# Refining a minibinder against a Chloroflexus nucleotidyl transferase domain

The target is a polymerase nucleotidyl transferase domain-containing protein from Chloroflexus, possibly just one domain of it. The binder is a helical miniprotein of 66 residues.

Target sequence: MVSDALRTAKTIMYEEAQRYSVGVQRILLFGSRARGEARLDSDWDFLLIVDRPLERALQRRLATAIGVRLVRERMPADVLVLSASQFDQHKSDVGHIAYYVHKEGVPL

Starting binder: MEELARRFVEANQMDDPDYREVIREIRRLIEEGGEEEFRRFASIVRRYSRILYRALLEFYREEFLA

Predicted complex (target, then binder):
């Protein structure tokens, strides 16, 4: 069921963030699945909002670790990581990913 | 066109004081070249990030097709 998959994805993201000592503020699903336009084989798009700015290397490492685990659960997904300050700063900026997630994102 | 795509990707991943200029250049690219130029630009962005590619498709739809 879709809700079981989302619960698993949420658990994975919290666990990986905790492993890197990164606090999670929110996790948002966006894209076709958030809009109700998804097919069974549609990609998953997640935004992980963390409680502090991350260096680029850590940001990339966290996103990769989450992605690897989601593939193992047969949930190939694209994961983006932003800090709460970055999200709040850009959520009204048309063209920025934060704007689109703010409009259509579904919290997990 | 490649450099603009790289700037767009960076502006969405880090604080970038030039974010508005990047968006203005993308709007101009679309206004001058239409859907054909947009699709070429979007395909370049896709090579860097599938998330940002899909966001760019939504940008085009809302700003130029709505």
């Amino acid at each position: 069921m879709v809700s079981d998959a989302l619960r698993t994805a949420k658990t994975i993201m919290y666990e990986e963030a905790q492993r890197y000592s990164v606090g999670v503020q929110r996790i948002l699903l966006f894209g076709s699945r958030a809009r109700g336009e998804a097919r069974l084989d549609s990609d998953w798009d997640f935004l992980l909002i963390v409680d502090r700015p991350l260096e680029r290397a850590l940001q990339r490492r966290l996103a990769t670790a989450i992605g690897v685990r989601l593939v193992r659960e047969r949930m190939p997904a694209d994961v983006l990581v932003l800090s709460a300050s970055q999200f709040d700063q850009h959520k009204s900026d048309v063209g920025h990913i934060a704007y689109y997630v703010h409009k259509e994102g579904v919290p997990l | 066109m490649e450099e603009l795509a790289r700037r767009f990707v960076e502006a969405n991943q880090m604080d970038d004081p030039d974010y508005r200029e990047v968006i203005r250049e993308i709007r101009r690219l679309i206004e001058e070249g239409g859907e054909e130029e947009f699709r070429r630009f979007a395909s370049i962005v896709r090579r860097y990030s599938r998330i940002l590619y899909r966001a760019l498709l939504e940008f085009y739809r809302e700003e130029f097709l709505a």

The site combines a strand surface carrying the target's Asp45, Asp78 and Leu80, a loop from Asp93 to His96, and helices bearing Arg56, Ile97 and Tyr100. The binder meets it with helices 1, 2 and 4.

All structures and binding outcomes here come from computation, and none has been measured. Each trial makes substitutions in the template, meaning the best design so far, and is judged against it.

## Trial 1: Positions 8, 50 and 62

With lysine in place of Phe8, lysine in place of Arg50 and leucine in place of Glu62, the binder is predicted to bind far less avidly. The model finds no reliable pose, so only the old contacts offer clues. In helix 4, Arg50 forms a salt bridge with the target's Asp43, and Glu62 with its Lys103. Lysine keeps the first charge, but leucine removes the second. Phe8, in helix 1, hardly reaches the target and may instead support the binder's fold.

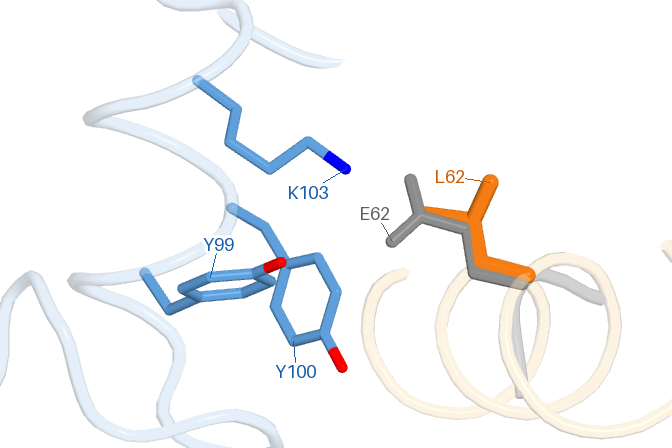
Leucine in place of Glu62 near the target's Tyr99, Tyr100 and Lys103, with the variant overlaid on the earlier pose (old side chain gray, new orange, target residues blue). In every panel, a dashed line is a polar contact in that particular model; the discussion ignores those that don't recur across predictions.

## Trial 2: Positions 55 and 59

When tyrosine stands in place of Ala55 and valine in place of Phe59, predicted binding weakens sharply, and no trustworthy pose emerges. In the template, these helix 4 residues lie against the target, Ala55 on Tyr100 and Phe59 on Val94 and Gly95. Tyrosine may overcrowd the first spot, while valine may fail to fill the second.

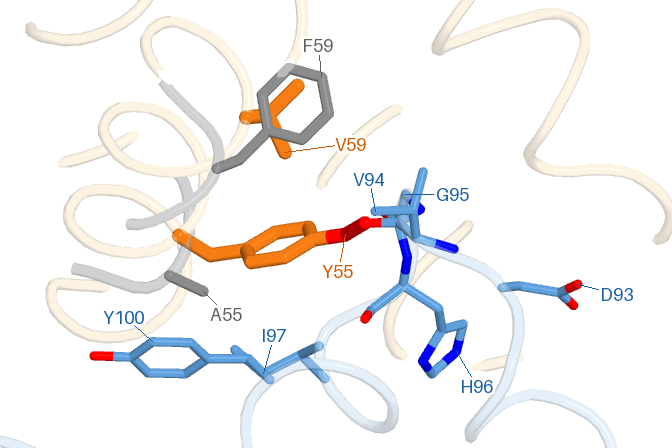
Tyrosine in place of Ala55 and valine in place of Phe59, with the target's Val94, Gly95 and Tyr100.

## Trial 3: Positions 19 and 62

Glutamate in place of Tyr19, with asparagine in place of Glu62, computes as strongly negative for binding. Where this variant would sit is uncertain. Tyr19, in helix 2, covers the target's Asp93, Gly95 and His96 and hydrogen-bonds to that loop's backbone. Glutamate would bring negative charge near the target's Asp93, and asparagine cannot keep the salt bridge to its Lys103.

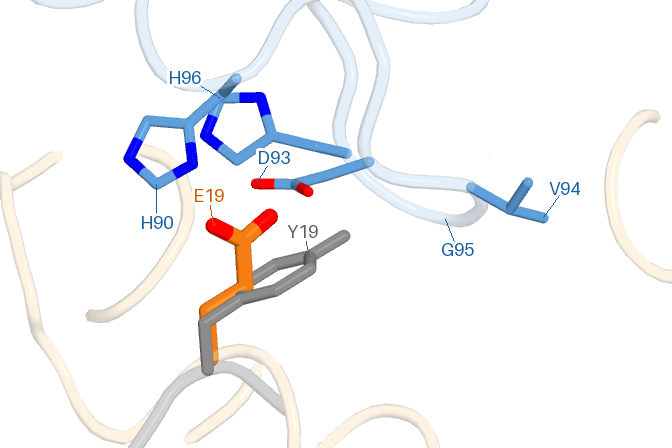
Glutamate in place of Tyr19 beside the target's Asp93, Gly95 and His96, with the variant overlaid on the earlier pose.

## Trial 4: Positions 27 and 54

From what the model says, tryptophan in place of Arg27 and tyrosine in place of Arg54 likely diminish binding greatly, leaving no dependable pose. Arg27, in helix 2, only grazes the target's Val94, whereas Arg54, in helix 4, pairs with its Asp45 and Asp78. Removing a positive charge from this acidic patch is a plausible cause, although the bulky tryptophan may contribute.

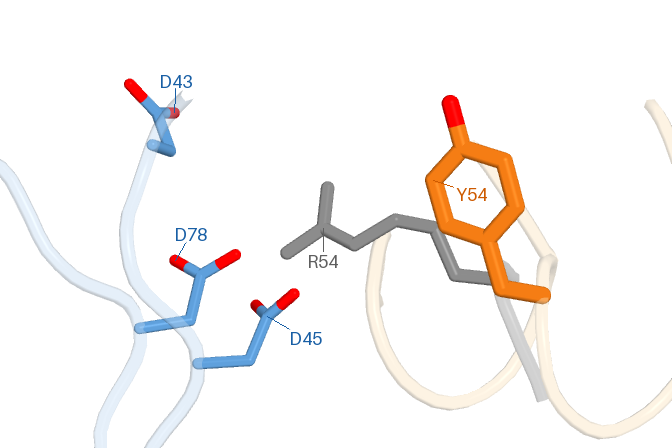
Tyrosine in place of Arg54, with the target's Asp43, Asp45 and Asp78.

## Trial 5: Positions 13 and 58

Within the binder, glutamate in place of Gln13 and lysine in place of Glu58 increase predicted affinity. Gln13, in helix 1, scarcely meets the target's Gln59. Glu13 hydrogen-bonds to it through its own backbone and rests on the target's Leu80. Lys58, in helix 4, keeps its predecessor's contact with the target's Tyr100 and adds a salt bridge to Glu104, though it approaches the like-charged Arg35.

Elsewhere, the binder's Glu10 gains a salt bridge to the target's Arg56, and its Arg50 loses the one to Asp43. Better overall charge matching may explain the gain. Both substitutions enter the template.

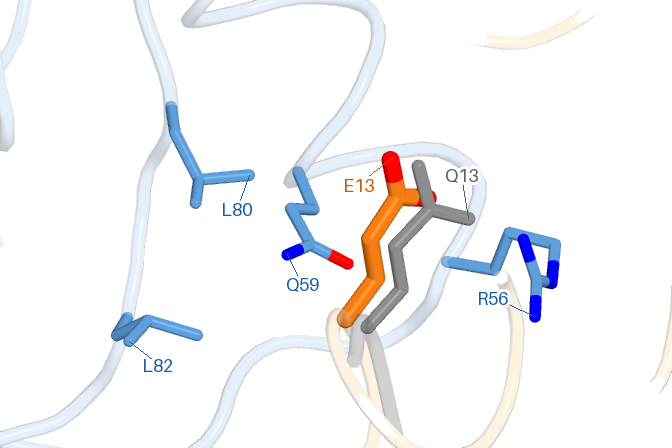
Glutamate in place of Gln13, with the target's Arg56, Gln59 and Leu80.

## Trial 6: Positions 11 and 13

The variant with glutamate in place of Ala11 and arginine in place of Glu13 is predicted to engage the target far less strongly than the template. It has no convincing pose. The template's Ala11 makes a backbone hydrogen bond to the target's His96, and a larger residue may disturb that close approach. Arg13 would also put positive charge near the target's Arg56 and Arg60, inviting repulsion.

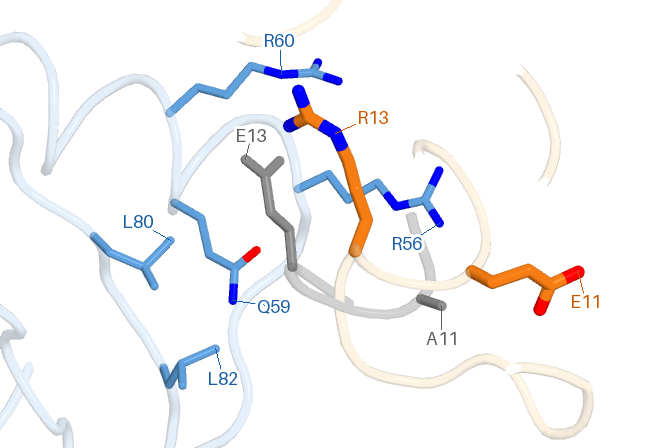
Arginine in place of Glu13 and glutamate in place of Ala11, with the target's Arg56, Gln59 and Arg60.

## Trial 7: Positions 10 and 59

With lysine in place of Glu10 and leucine in place of Phe59, the binder is predicted to bind less avidly. Lys10, in helix 1, still touches the target's Arg56 but cannot form the salt bridge. Leu59 reaches the target's Gly95 but not Val94, where the phenyl ring covers both. The binder's Glu13 also leaves the target's Leu80, and its Tyr19 loses a hydrogen bond to Gly95. Either substitution could be responsible.

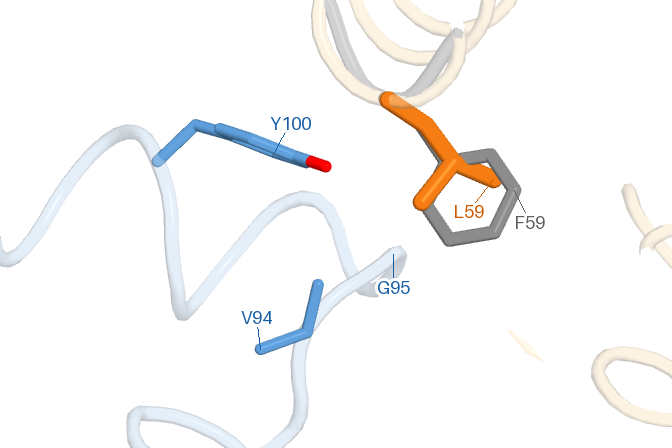
Leucine in place of Phe59, with the target's Val94, Gly95 and Tyr100.

## Trial 8: Positions 10 and 63

When aspartate goes in place of Glu10 and lysine in place of Glu63, computed binding weakens. The shorter Asp10 preserves the salt bridge to the target's Arg56. Lys63, in helix 4, only brushes the target's Val94, on which Glu63 rests, and the binder's Tyr19 again loses its bond to the target's Gly95. Keeping a charge pair does not seem to guarantee the fit elsewhere.

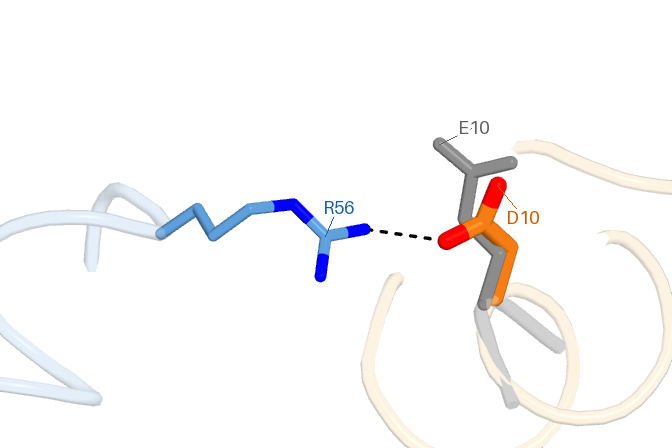
Aspartate in place of Glu10, with the target's Arg56.

## Trial 9: Positions 19 and 23

Isoleucine in place of Tyr19, with methionine in place of Ile23, computes as strongly positive for binding. In this template, Tyr19 touches the target's His90, Asp93, Gly95 and His96 and hydrogen-bonds to the backbone from Val94 to His96. Ile19 keeps only the packing against Asp93 and His96. Met23, a turn along helix 2, lies on the target's Gly95 as isoleucine does.

The binder's Glu13 also slips off the target's Leu80, and its Phe59 off Gly95. These losses do not explain the gain, though the new nonpolar pair may fit the loop more comfortably. Both substitutions are carried forward.

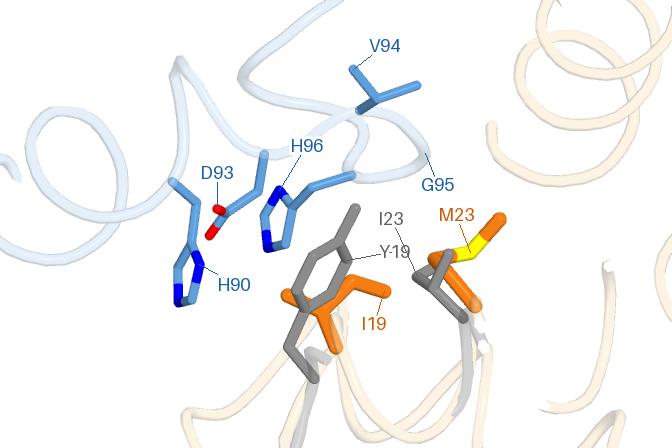
Isoleucine in place of Tyr19 and methionine in place of Ile23, with the target's Asp93, Gly95 and His96.

## Trial 10: Positions 12 and 15

From what the model says, glutamine in place of Asn12 and tyrosine in place of Asp15 likely diminish binding greatly. Asn12, in helix 1, lies against the target's His96 and Ile97 and hydrogen-bonds to the Ile97 backbone. The longer Gln12 keeps that bond and adds others to Gly95 and His96, but loses the Ile97 packing. In the binder's loop, Tyr15 turns a faint contact into packing on the target's Gln86 and Gln89 and a hydrogen bond to Ser85.

Meanwhile, the binder's Glu13 loses its bond to the target's Gln59, and its Leu52 leaves Ile97. The larger side chains may win local contacts by displacing others.

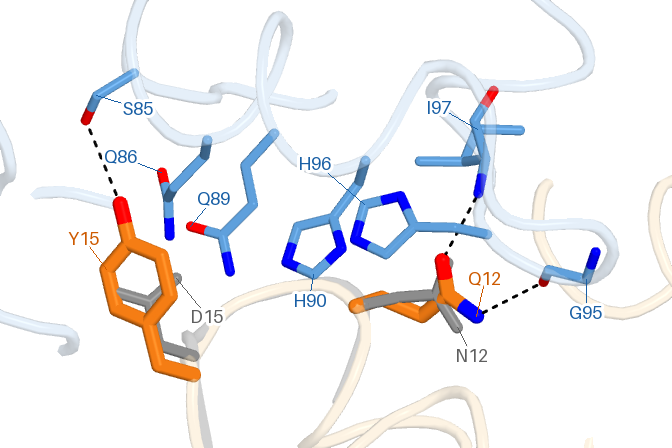
Glutamine in place of Asn12 and tyrosine in place of Asp15, with the target's Ser85, Gln86, His96 and Ile97.

## Trial 11: Positions 13, 19 and 59

Alanine in place of Glu13, methionine in place of Ile19 and alanine in place of Phe59 greatly decrease the binder's predicted affinity. The model cannot place this variant with confidence. In the current template, Glu13 forms salt bridges with the target's Arg56 and Arg60, and Phe59 covers its Val94. Alanine is too small for either job, while methionine alters the shape presented to the target's Asp93 and His96.

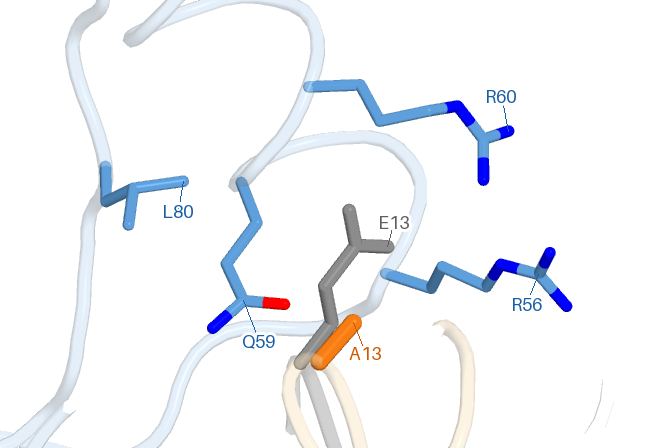
Alanine in place of Glu13, with the target's Arg56, Gln59 and Arg60.

## Trial 12: Positions 15, 55 and 58

The variant with serine in place of Asp15, valine in place of Ala55 and glutamine in place of Lys58 is predicted to engage the target more strongly than the template. Ser15 hydrogen-bonds to the target's Gln86 and His90, which aspartate only skims. Val55 extends alanine's contact with the target's Tyr100 to Ile97. Gln58 stays on Tyr100 and trades lysine's salt bridge and nearby like charge for hydrogen bonds to the target's Arg35 and Glu104. An amide can both donate and accept, which suits oppositely charged neighbors.

The binder's Asn12 and Leu52 stop packing against the target's Ile97, but gain a backbone bond to His96 and contact with Leu80, respectively. All three substitutions join the template, with their individual shares unknown.

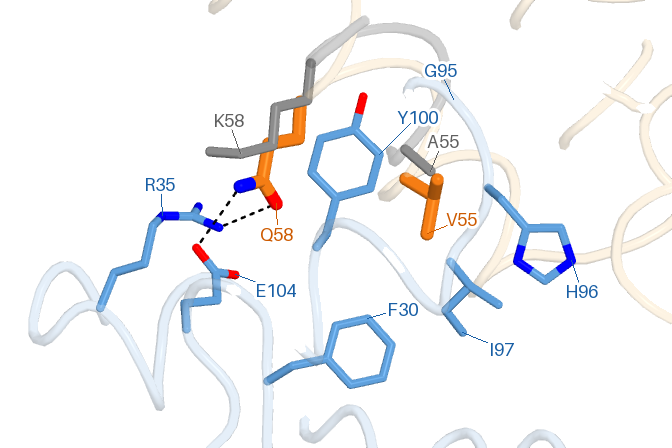
Glutamine in place of Lys58 and valine in place of Ala55, with the target's Arg35, Ile97, Tyr100 and Glu104.

## Trial 13: Positions 11 and 55

With arginine in place of Ala11 and alanine in place of Val55, the binder is expected to bind far less avidly. Ala55 hardly reaches the target's Ile97 and Tyr100, both of which valine contacts. Arg11 gains a backbone hydrogen bond to the target's His96, but the binder's Asn12 loses its own, and Ser15 loses its bonds to the target's Gln86 and His90. Earlier templates tolerate Ala55, so the arginine may well share responsibility.

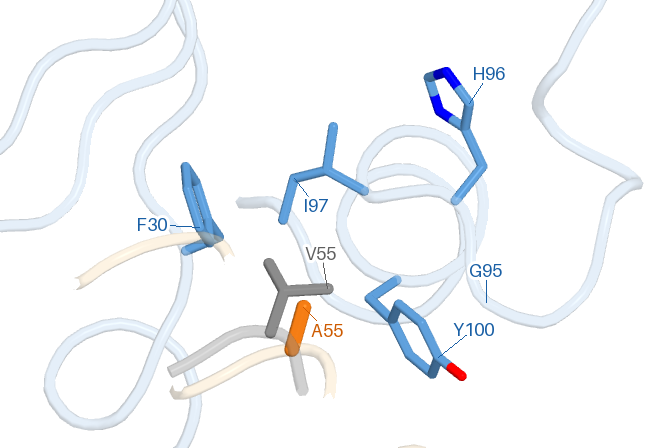
Alanine in place of Val55, with the target's Ile97 and Tyr100.

## Trial 14: Positions 14, 15 and 62

When aspartate stands in place of Met14, tyrosine in place of Ser15 and glutamine in place of Glu62, predicted binding weakens sharply. Asp14, in helix 1, replaces methionine's packing against the target's Arg56 with a salt bridge, but the binder's Glu13 loses its bridge there, suggesting competition. Tyr15 gives up serine's bonds to the target's Gln86 and His90 for one to Ser85. Gln62 hydrogen-bonds to the target's Tyr99 and Lys103, losing the salt bridge and the Tyr100 packing.

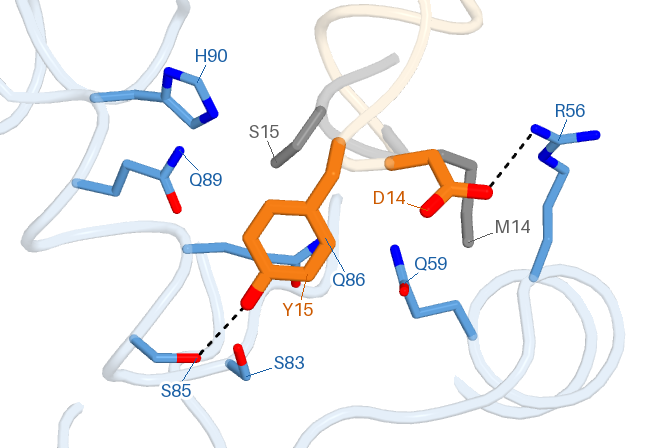
Tyrosine in place of Ser15 and aspartate in place of Met14, with the target's Arg56, Ser85, Gln86 and His90.

## Trial 15: Positions 8 and 58

Serine in place of Phe8, with methionine in place of Gln58, computes as strongly negative for binding. Met58 still lies on the target's Tyr100 but drops the hydrogen bonds to Arg35 and Glu104. Ser8 has no lasting target contact, and Phe8 has little to begin with. Yet the binder's Glu10 and Glu13 both lose their salt bridges to the target's Arg56, hinting that the ring helps position helix 1.

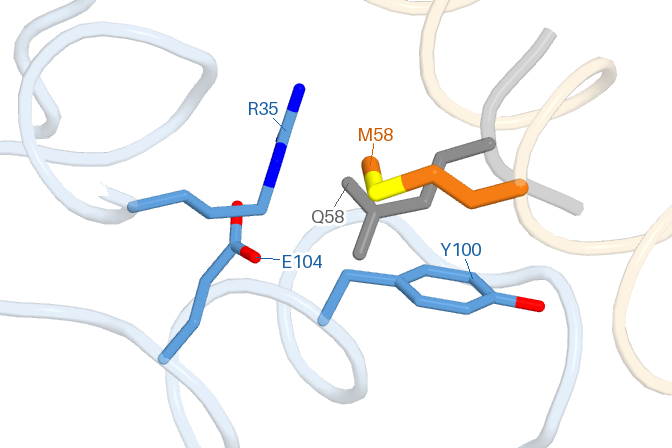
Methionine in place of Gln58, with the target's Arg35, Tyr100 and Glu104.

## Trial 16: Positions 14 and 51

From what the model says, phenylalanine in place of Met14 and glutamate in place of Ile51 likely have little net effect on binding. Phe14 spreads beyond the target's Arg56 onto Gln59 and Arg60. Ile51, in helix 4, nestles among the target's Phe30, Asp45, Asp78, Val79, Leu80 and Ile97. Glu51 keeps part of that packing and hydrogen-bonds to the target's backbone at Phe46 and Leu80, but sits near the like-charged Asp45.

The binder's Asp16 takes over pairing with the target's Arg56 from Glu10 and Glu13, and its Arg54 loses the bridge to Asp78. Gains and losses appear to cancel, and the template stays unchanged.

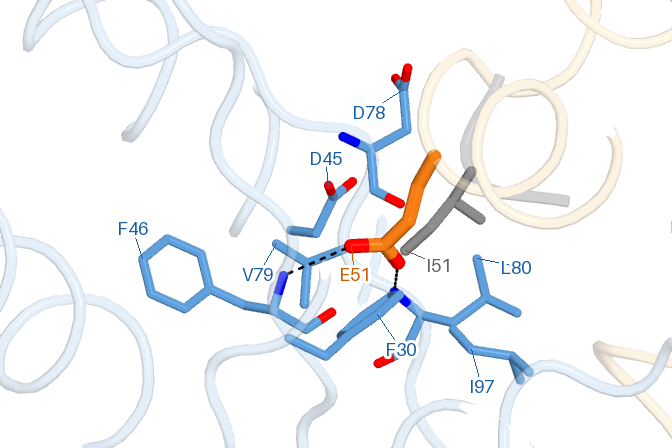
Glutamate in place of Ile51, with the target's Phe30, Asp45, Phe46 and Leu80.

## Trial 17: Positions 19, 52 and 55

Within the binder, lysine in place of Ile19, phenylalanine in place of Leu52 and isoleucine in place of Val55 greatly decrease predicted affinity. Lys19 keeps the target's His96 but loses Asp93, despite their opposite charges. In helix 4, Phe52 adds the target's Ile97 to leucine's Leu80 contact, and Ile55 touches the same residues as valine. Extra bulk may shift helix 1, since the binder's Glu10, Asn12 and Glu13 lose links to the target's Arg56, His96 and Gln86, respectively.

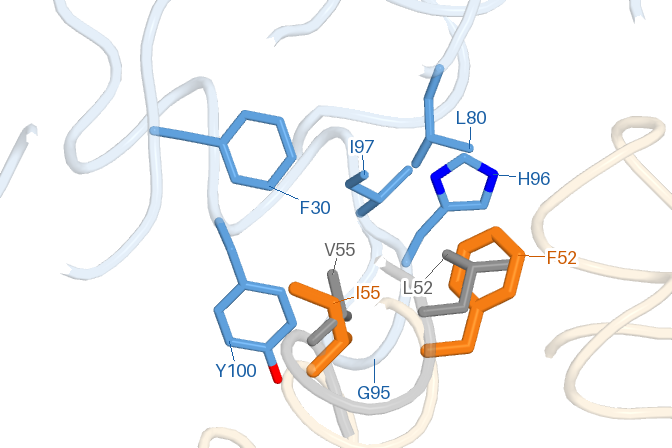
Isoleucine in place of Val55 and phenylalanine in place of Leu52, with the target's Leu80, Ile97 and Tyr100.

## Trial 18: Positions 51, 54 and 62

The variant with valine in place of Ile51, tyrosine in place of Arg54 and leucine in place of Glu62 is predicted to engage the target far less strongly than the template. The shorter Val51 no longer reaches the target's Asp45 or Val79. Tyr54 makes no stable contact, whereas arginine pairs with the target's Asp43, Asp45 and Asp78. Leu62 gives up the bridge to the target's Lys103, and the binder's Gln58 loses its hydrogen bonds. A new bridge from the binder's Arg50 to the target's Asp43 apparently cannot compensate.

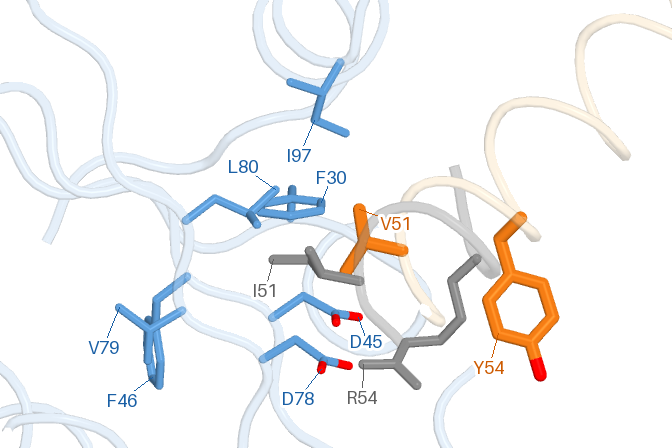
Valine in place of Ile51 and tyrosine in place of Arg54, with the target's Phe30, Asp45, Asp78 and Val79.

## What the predictions favor

The best design comes from trial 12. It has a confidently modelled interface and is predicted to bind far better than the starting binder, from which it differs by Glu13, Ser15, Ile19, Met23, Val55 and Gln58.

Final binder: MEELARRFVEANEMSDPDIREVMREIRRLIEEGGEEEFRRFASIVRRYSRILYRVLLQFYREEFLA

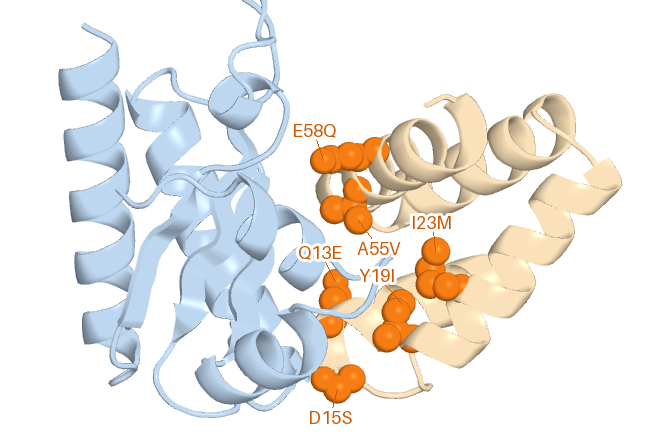
The final complex, with the target pale blue, the binder pale orange and side chains that differ from the start as orange spheres.

Because every trial combines substitutions, preferences at single positions are inferences. Along binder helix 4, the predictions favor nonpolar packing flanked by matched polar groups. Ile51 covers the target's strand surface, Val55 meets its Ile97 and Tyr100, and Phe59 covers its Val94. Arg54 suits the target's aspartate cluster, Gln58 links its Arg35 and Glu104, and Glu62 pairs with its Lys103. Position 51 has some latitude, accepting glutamate alongside Phe14.

Elsewhere on the binder, the predictions favor glutamates at 10 and 13 facing the target's Arg56 and Arg60, Asn12 bonded to its Ile97 backbone, and a small polar residue at 15 for its Gln86 and His90. Nonpolar Ile19 and Met23 suit the target's loop from Asp93 to His96.

The predictions disfavor variants that put positive charge at binder positions 10 or 13, either charge at 11 or 19, or tyrosine at 15 or 55. They also disfavor those that remove the charge at 54 or 62 or the ring at 8 or 59. Above all, they favor additions that preserve the surrounding fit, since a new contact often comes at the expense of established ones.